The target is a DUF493 domain-containing protein from Flavobacteriia.

Target sequence: MSEENKNQEQKTEEFYIKLKEELNKVEEFPKDFTYKFILPTDNQKIAELKKVFDGARAQFQNRESKNGKYTSITAVIYALDADQVIHYYKKAGEIEGIIML

Starting minibinder: QTAAERVADMMVDATGDESVKEKVKKAFEKGDKEEGIEDKINTIEREFFEIIKEEMKKFNSASMMVKLRKVFLELPEIVRNQ

This is the structural model for those sequences.
């Protein structure tokens, strides 16, 4: 599969190229960069997300929603440039059901 | 202009979806029922997670993500300063 999978991969690539452009308009690197993630509350997915940042010396803060359906995770890294920020967005984005800000 | 109205305008600008105005106003109304400022912020943030989830299901672009990120990160200070 096919032509549709190639088109989806191209759209994903274009998203991150544009994201780098948008981040560089509003951020001045290097800096402490804050990610906000929202996941369904699922211990495996939370662990997967934290594993994404194993090499980044990330600081994490977790907050479970009132009814326990979603977990909000704040991750802070010392980011050298937008490419580093995008690297972690790309890896985190592979987690099913994740919302990234 | 109230904090709710300012944030609603920012959310419409980010999403291109006028229907989020009412959702933002309702989120602030729920937050207003809390007795402390930190509980108010937490309640509004939880409502915003649902709005963002719904909007990103419809359409997700890099520009929208960065704009929504800005609103979300500024929200606590906007609420504290109203």
């Amino acid at each position: 599969m096919s032509e549709e999978n190639k088109n989806q991969e191209q759209k994903t690539e274009e998203f991150y190229i544009k994201l780098k452009e948008e981040l560089n308009k509003v951020e001045e690197f290097p800096k402490d960069f804050t990610y906000k993630f929202i996941l369904p509350t699922d211990n495996q997915k939370i662990a997967e997300l934290k594993k994404v940042f194993d090499g980044a010396r990330a600081q994490f803060q977790n907050r479970e929603s009132k009814n326990g359906k979603y977990t909000s995770i704040t991750a802070v890294i010392y980011a050298l440039d937008a490419d580093q920020v995008i690297h972690y967005y790309k890896k985190a984005g592979e987690i099913e059901g994740i919302i990234m800000l | 202009q109230t904090a709710a109205e300012r944030v609603a305008d920012m959310m419409v600008d980010a999403t291109g979806d006028e229907s989020v105005k009412e959702k933002v106003k309702k989120a602030f109304e729920k937050g207003d029922k809390e007795e402390g400022i930190e509980d108010k912020i937490n309640t509004i943030e939880r409502e915003f997670f649902e709005i963002i989830k719904e909007e990103m299901k419809k359409f997700n672009s890099a520009s929208m993500m960065v704009k929504l990120r800005k609103v979300f990160l500024e929200l606590p200070e906007i609420v504290r300063n109203q």

All structures and outcomes here were computed rather than measured, so treat them as plausible but untested predictions.

The first round tried Arg46→Asn in helix 3 of the binder, where the arginine only grazed target Lys66. Predicted binding improved, and this variant became the working design. Asn46 rested against target Ser65, and binder Glu34 gained a salt bridge to target Lys66. Removing a long, positive side chain probably suited a patch where the target already carried Arg63 and Lys66.

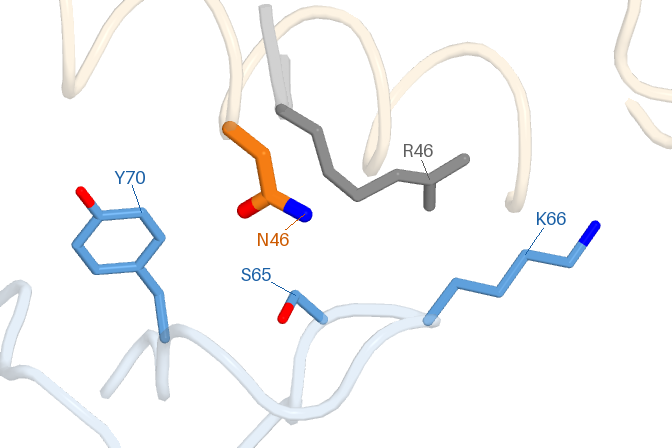
Arg46→Asn is shown with the old side chain in gray, the new one in orange, and target Ser65, Lys66 and Tyr70 in blue. Throughout, dashed lines are the polar contacts of just the one model drawn; the text follows the consensus of the predictions, so the two can differ.

Next came Ala62→Val in binder helix 4, where the alanine lay against target Lys18 and Leu19. Predicted affinity was lower, so alanine stayed. Valine additionally reached target Phe15 and Glu22, but binder Arg69 lost its salt bridge to target Glu27, and binder Met65 and Val66 gave up some packing. The branched side chain may have nudged the helix out of position.

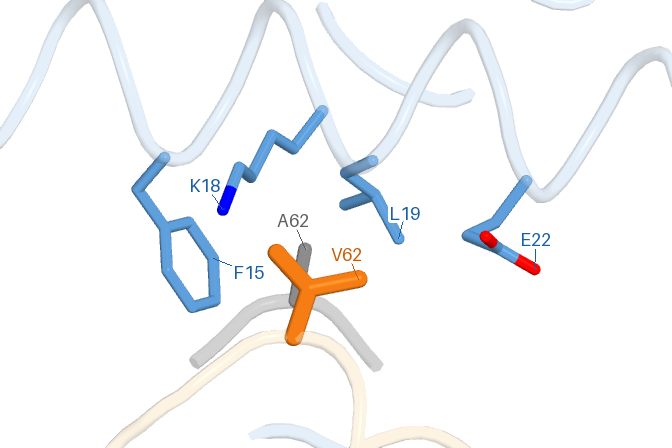
Ala62→Val is shown beside target Phe15, Lys18, Leu19 and Glu22.

Ala62→Leu put a longer side chain at that same binder position, against target Lys18 and Leu19. Predicted binding was greatly reduced. Leucine added contact with target Phe15, but the salt bridge to target Glu27 disappeared again, and binder Met65 came away from target Leu19 and Met100. Both replacements suggested that there was little room here, and that extra bulk cost better interactions further along the helix.

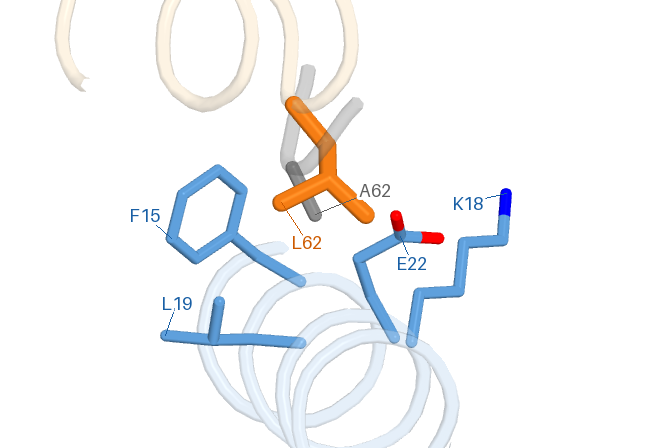
Ala62→Leu appears with target Phe15, Lys18, Leu19 and Glu22.

The fourth round tested Phe49→Ile in helix 3, where the binder's ring sat against target Ile38 and Tyr70. Predicted binding was essentially unchanged, and phenylalanine was retained. Isoleucine touched the same two residues, so hydrophobic coverage seemed to matter more than aromatic character.

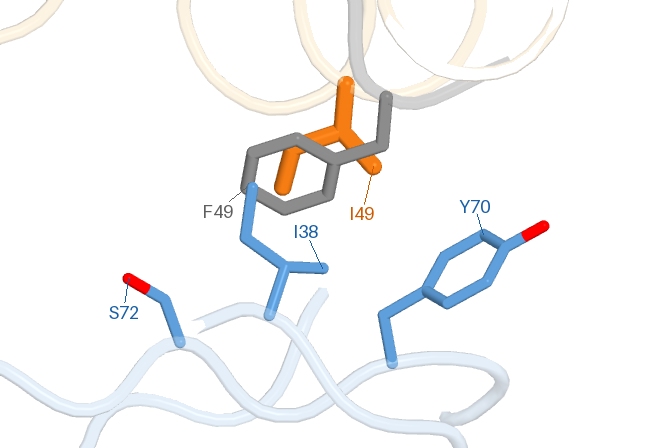
Phe49→Ile is drawn with target Ile38, Tyr70 and Ser72.

Met65→Trp altered a helix 4 residue of the binder that nestled among target Phe15, Leu19, Tyr89, Met100 and Leu101. The variant was level with the working design by the score and was set aside. Tryptophan kept all those partners except Met100, while contacts along binder helix 3 rearranged. This largely hydrophobic patch apparently accepted a big ring without rewarding it.

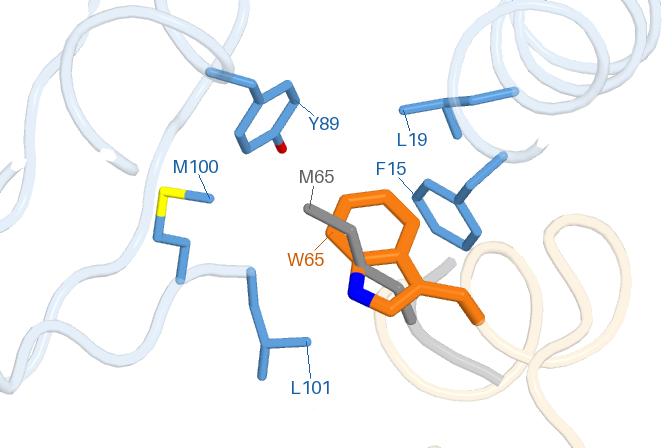
Met65→Trp is shown among target Phe15, Leu19, Tyr89, Met100 and Leu101.

The following change was Arg69→Phe, also in helix 4. The binder's arginine formed a salt bridge with target Glu27, lay against Phe33 and Leu101, and hydrogen-bonded to the backbone of Thr34. Predicted affinity was far lower, and the change was dropped. The variant could not be placed reliably on the target, leaving no new contacts to interpret. A phenyl ring supplies neither a charge nor a hydrogen bond donor, so the likely cause was the loss of a polar anchor.

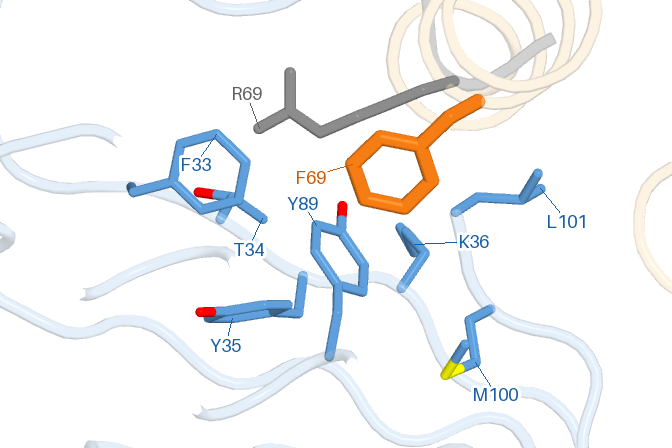
Arg69→Phe is overlaid on the earlier design's pose, with target Phe33, Thr34, Tyr35, Lys36, Tyr89, Met100 and Leu101.

Leu68→Val shortened the neighboring binder residue, which had only brushed target Leu101. The change was expected neither to help nor to hurt, and leucine remained. Valine made similarly faint contact with Leu101, as would fit a position contributing little to the interface.

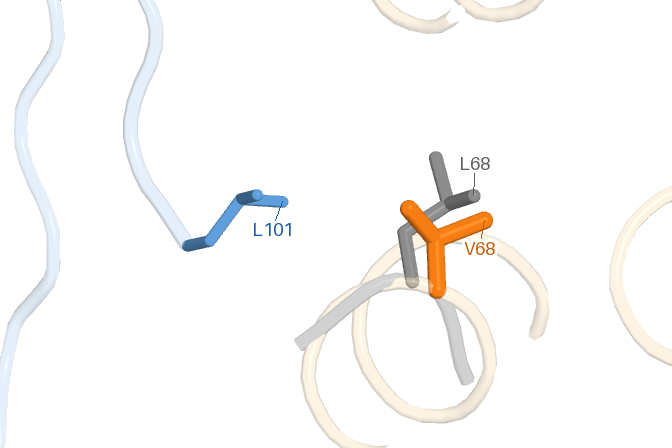
Leu68→Val is pictured next to target Leu101.

In round eight, Glu50→Gln replaced a binder glutamate in helix 3 that formed a salt bridge with target Lys69 and both packed against and hydrogen-bonded to target Tyr70. Predicted affinity stayed about the same, and the glutamate was kept. Glutamine lost the salt bridge and scarcely reached Tyr70. Those interactions may have been worth little, as often happens when water competes for polar groups.

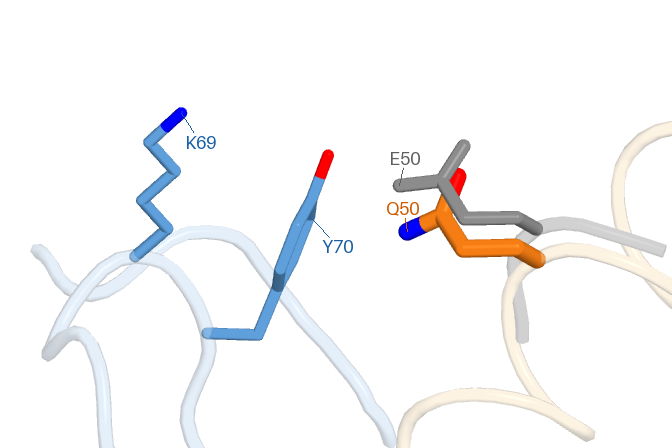
Glu50→Gln is shown with target Lys69 and Tyr70.

Phe72→Trp enlarged a ring in binder helix 4 that leaned on target Leu101. This variant was inferior by the score. Tryptophan held on to Leu101 and added target Lys36, but binder Glu50 lost its interactions with target Lys69 and Tyr70. Since the previous round had shed much the same contacts without penalty, an awkward fit of the larger ring seemed the likelier explanation.

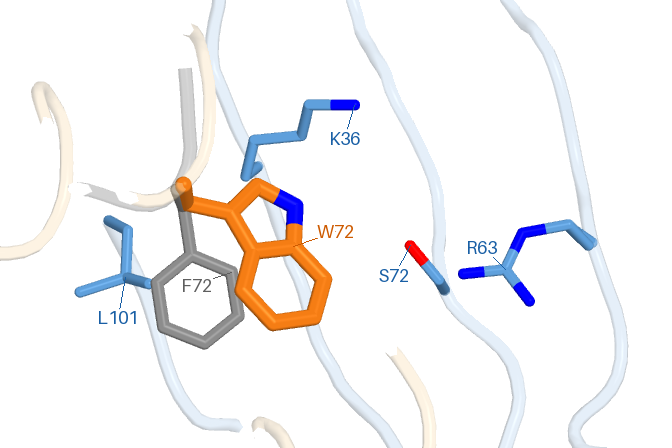
Phe72→Trp appears alongside target Lys36, Arg63, Ser72 and Leu101.

Phe72→Ile exchanged that same binder phenylalanine, still resting on target Leu101, for a smaller aliphatic residue. Predicted affinity was higher, and Ile72 joined Asn46 in the working design. Isoleucine contacted target Lys36 and Leu101, just as tryptophan had, so the partners alone did not explain the difference. Perhaps the compact side chain fitted more comfortably between the leucine and the lysine's hydrocarbon stem.

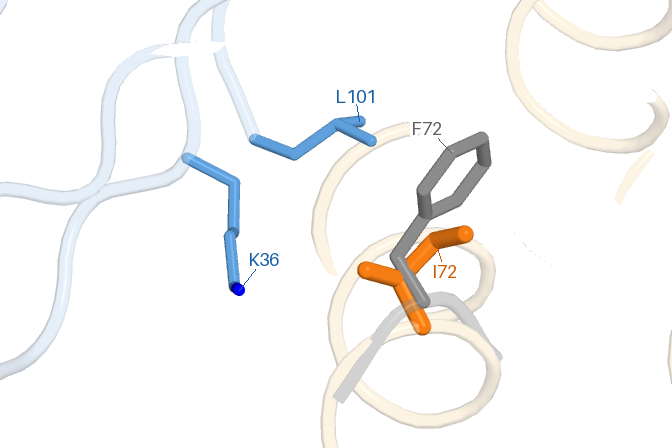
Phe72→Ile is drawn beside target Lys36 and Leu101.

On that background, Met65→Phe revisited the binder methionine surrounded by target Phe15, Leu19, Tyr89, Met100 and Leu101. Predicted binding hardly moved, so methionine stayed. Phenylalanine preserved the whole set of partners. Together with the tryptophan result, this suggested that several large hydrophobic side chains could fill the site about equally well.

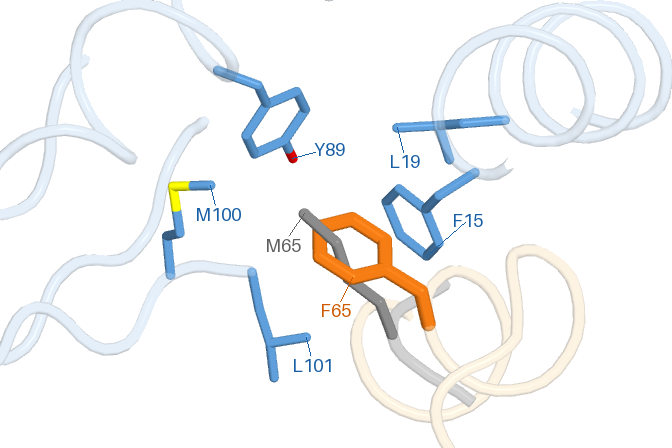
Met65→Phe is pictured with target Phe15, Leu19, Tyr89, Met100 and Leu101.

Round twelve made the change Asn46→Asp in helix 3. In the current working design, the binder's asparagine hydrogen-bonded to target Arg63. The variant was superior by the score and was carried forward. Aspartate formed a salt bridge with target Arg63, packed against Ser65 and accepted a hydrogen bond from the backbone of Lys66, while its own backbone hydrogen-bonded to target Tyr70. Going from positive to neutral to negative had helped at each step, which pointed to charge complementarity with this basic patch.

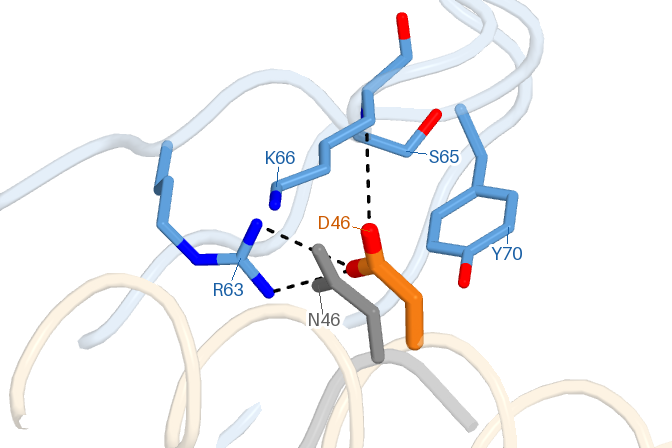
Asn46→Asp is shown with target Arg63, Ser65, Lys66 and Tyr70.

Val66→Met lengthened a residue in binder helix 4 that touched target Glu22. Predicted affinity was much the same, and the change was not adopted. Methionine reached target Leu19 and Leu23 as well as Glu22, but binder Arg69 lost its salt bridge to target Glu27. The gain and the loss may have cancelled out.

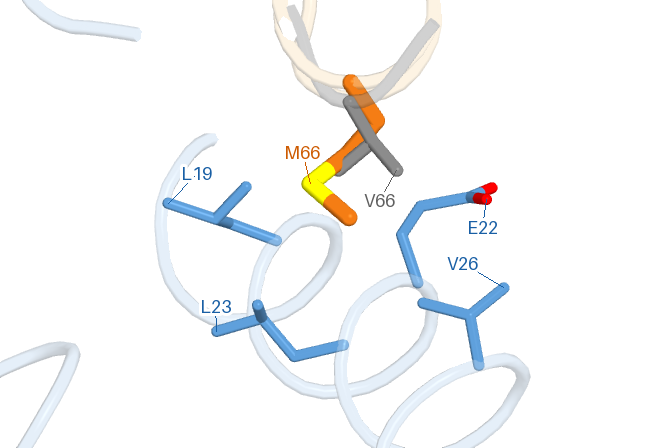
Val66→Met appears near target Leu19, Glu22, Leu23 and Val26.

Further along that helix, Leu73→Phe replaced a binder leucine lying against target Thr34. The two designs were comparable by the score, so leucine remained. The ring added contact with target Lys36, and salt bridges appeared from binder Asp39 and Glu50 to target Lys66 and Lys69, respectively. Why these additions brought no predicted benefit was unclear from the contacts.

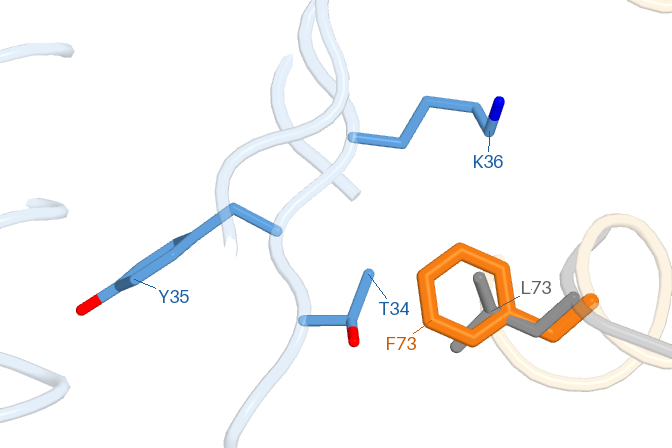
Leu73→Phe is drawn with target Thr34, Tyr35 and Lys36.

Ser63→Thr added a methyl group to a binder serine in helix 4 that made only glancing contact with target Glu22. Predicted binding was effectively unchanged, and serine was kept. Threonine hydrogen-bonded to Glu22, but that bond probably did little more than replace one to water.

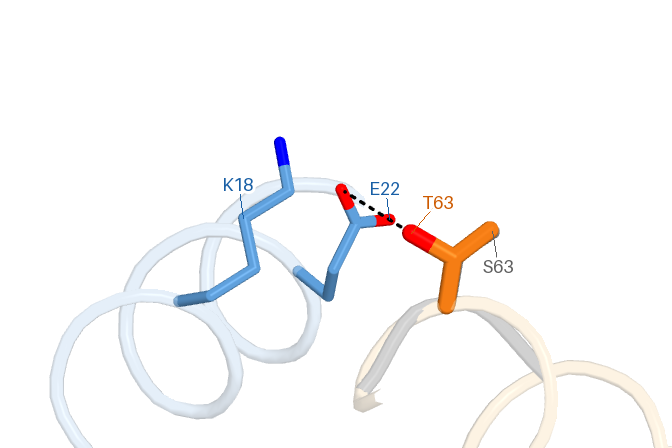
Ser63→Thr is shown next to target Lys18 and Glu22.

Ile72→Thr put a smaller, more polar residue where the binder's isoleucine met target Lys36 and Leu101. It made no appreciable difference to predicted affinity, and isoleucine stayed. Threonine kept both contacts, suggesting that a compact, branched shape counted for more here than strong hydrophobicity.

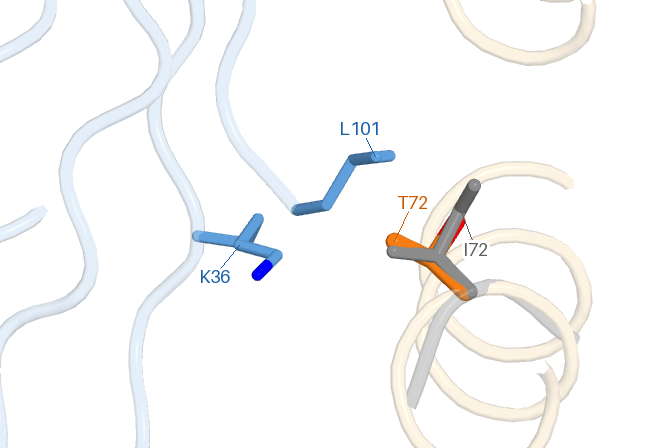
Ile72→Thr is pictured beside target Lys36 and Leu101.

The best design overall differed from the start by Arg46→Asp, reached by way of asparagine, and Phe72→Ile. Its predicted binding was greatly improved over the starting minibinder, and its interface was modelled with confidence.

Final sequence: QTAAERVADMMVDATGDESVKEKVKKAFEKGDKEEGIEDKINTIEDEFFEIIKEEMKKFNSASMMVKLRKVILELPEIVRNQ

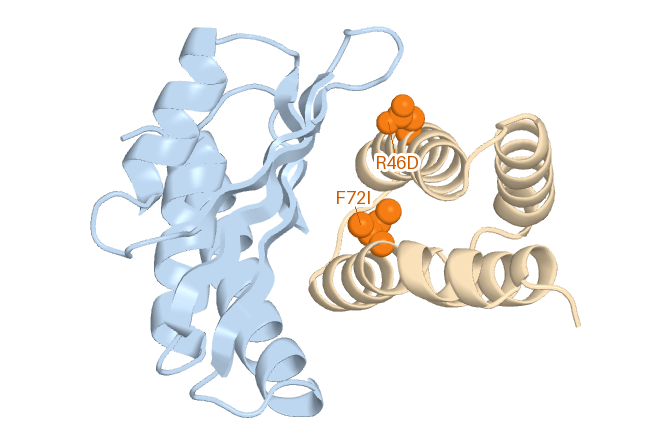
The whole final complex is shown with the target in pale blue, the binder in pale orange, and the side chains that differ from the start as orange spheres.

For this target, the predictions favored a binder whose helix 3 brought negative charge to a basic surface. Binder Asp46 paired with target Arg63, supported by binder Glu45 against target Lys36 and Arg63, and by binder Glu34, from a loop, against target Lys66. Binder position 49 covered target Ile38 and Tyr70 about equally well with phenylalanine or isoleucine, while the charge at binder position 50 appeared dispensable.

On binder helix 4, they favored a small alanine at 62, a large hydrophobic residue at 65 for the patch around target Phe15, Leu19 and Tyr89, and arginine at 69 to engage target Glu27 and the Thr34 backbone. Position 72 did best with compact, branched isoleucine or threonine against target Lys36 and Leu101. The choices to avoid in the binder were arginine at 46, extra bulk at 62, phenylalanine at 69 and an aromatic ring, especially tryptophan, at 72. Added contacts at binder positions 63, 66 and 73 were tolerated but did not raise predicted affinity.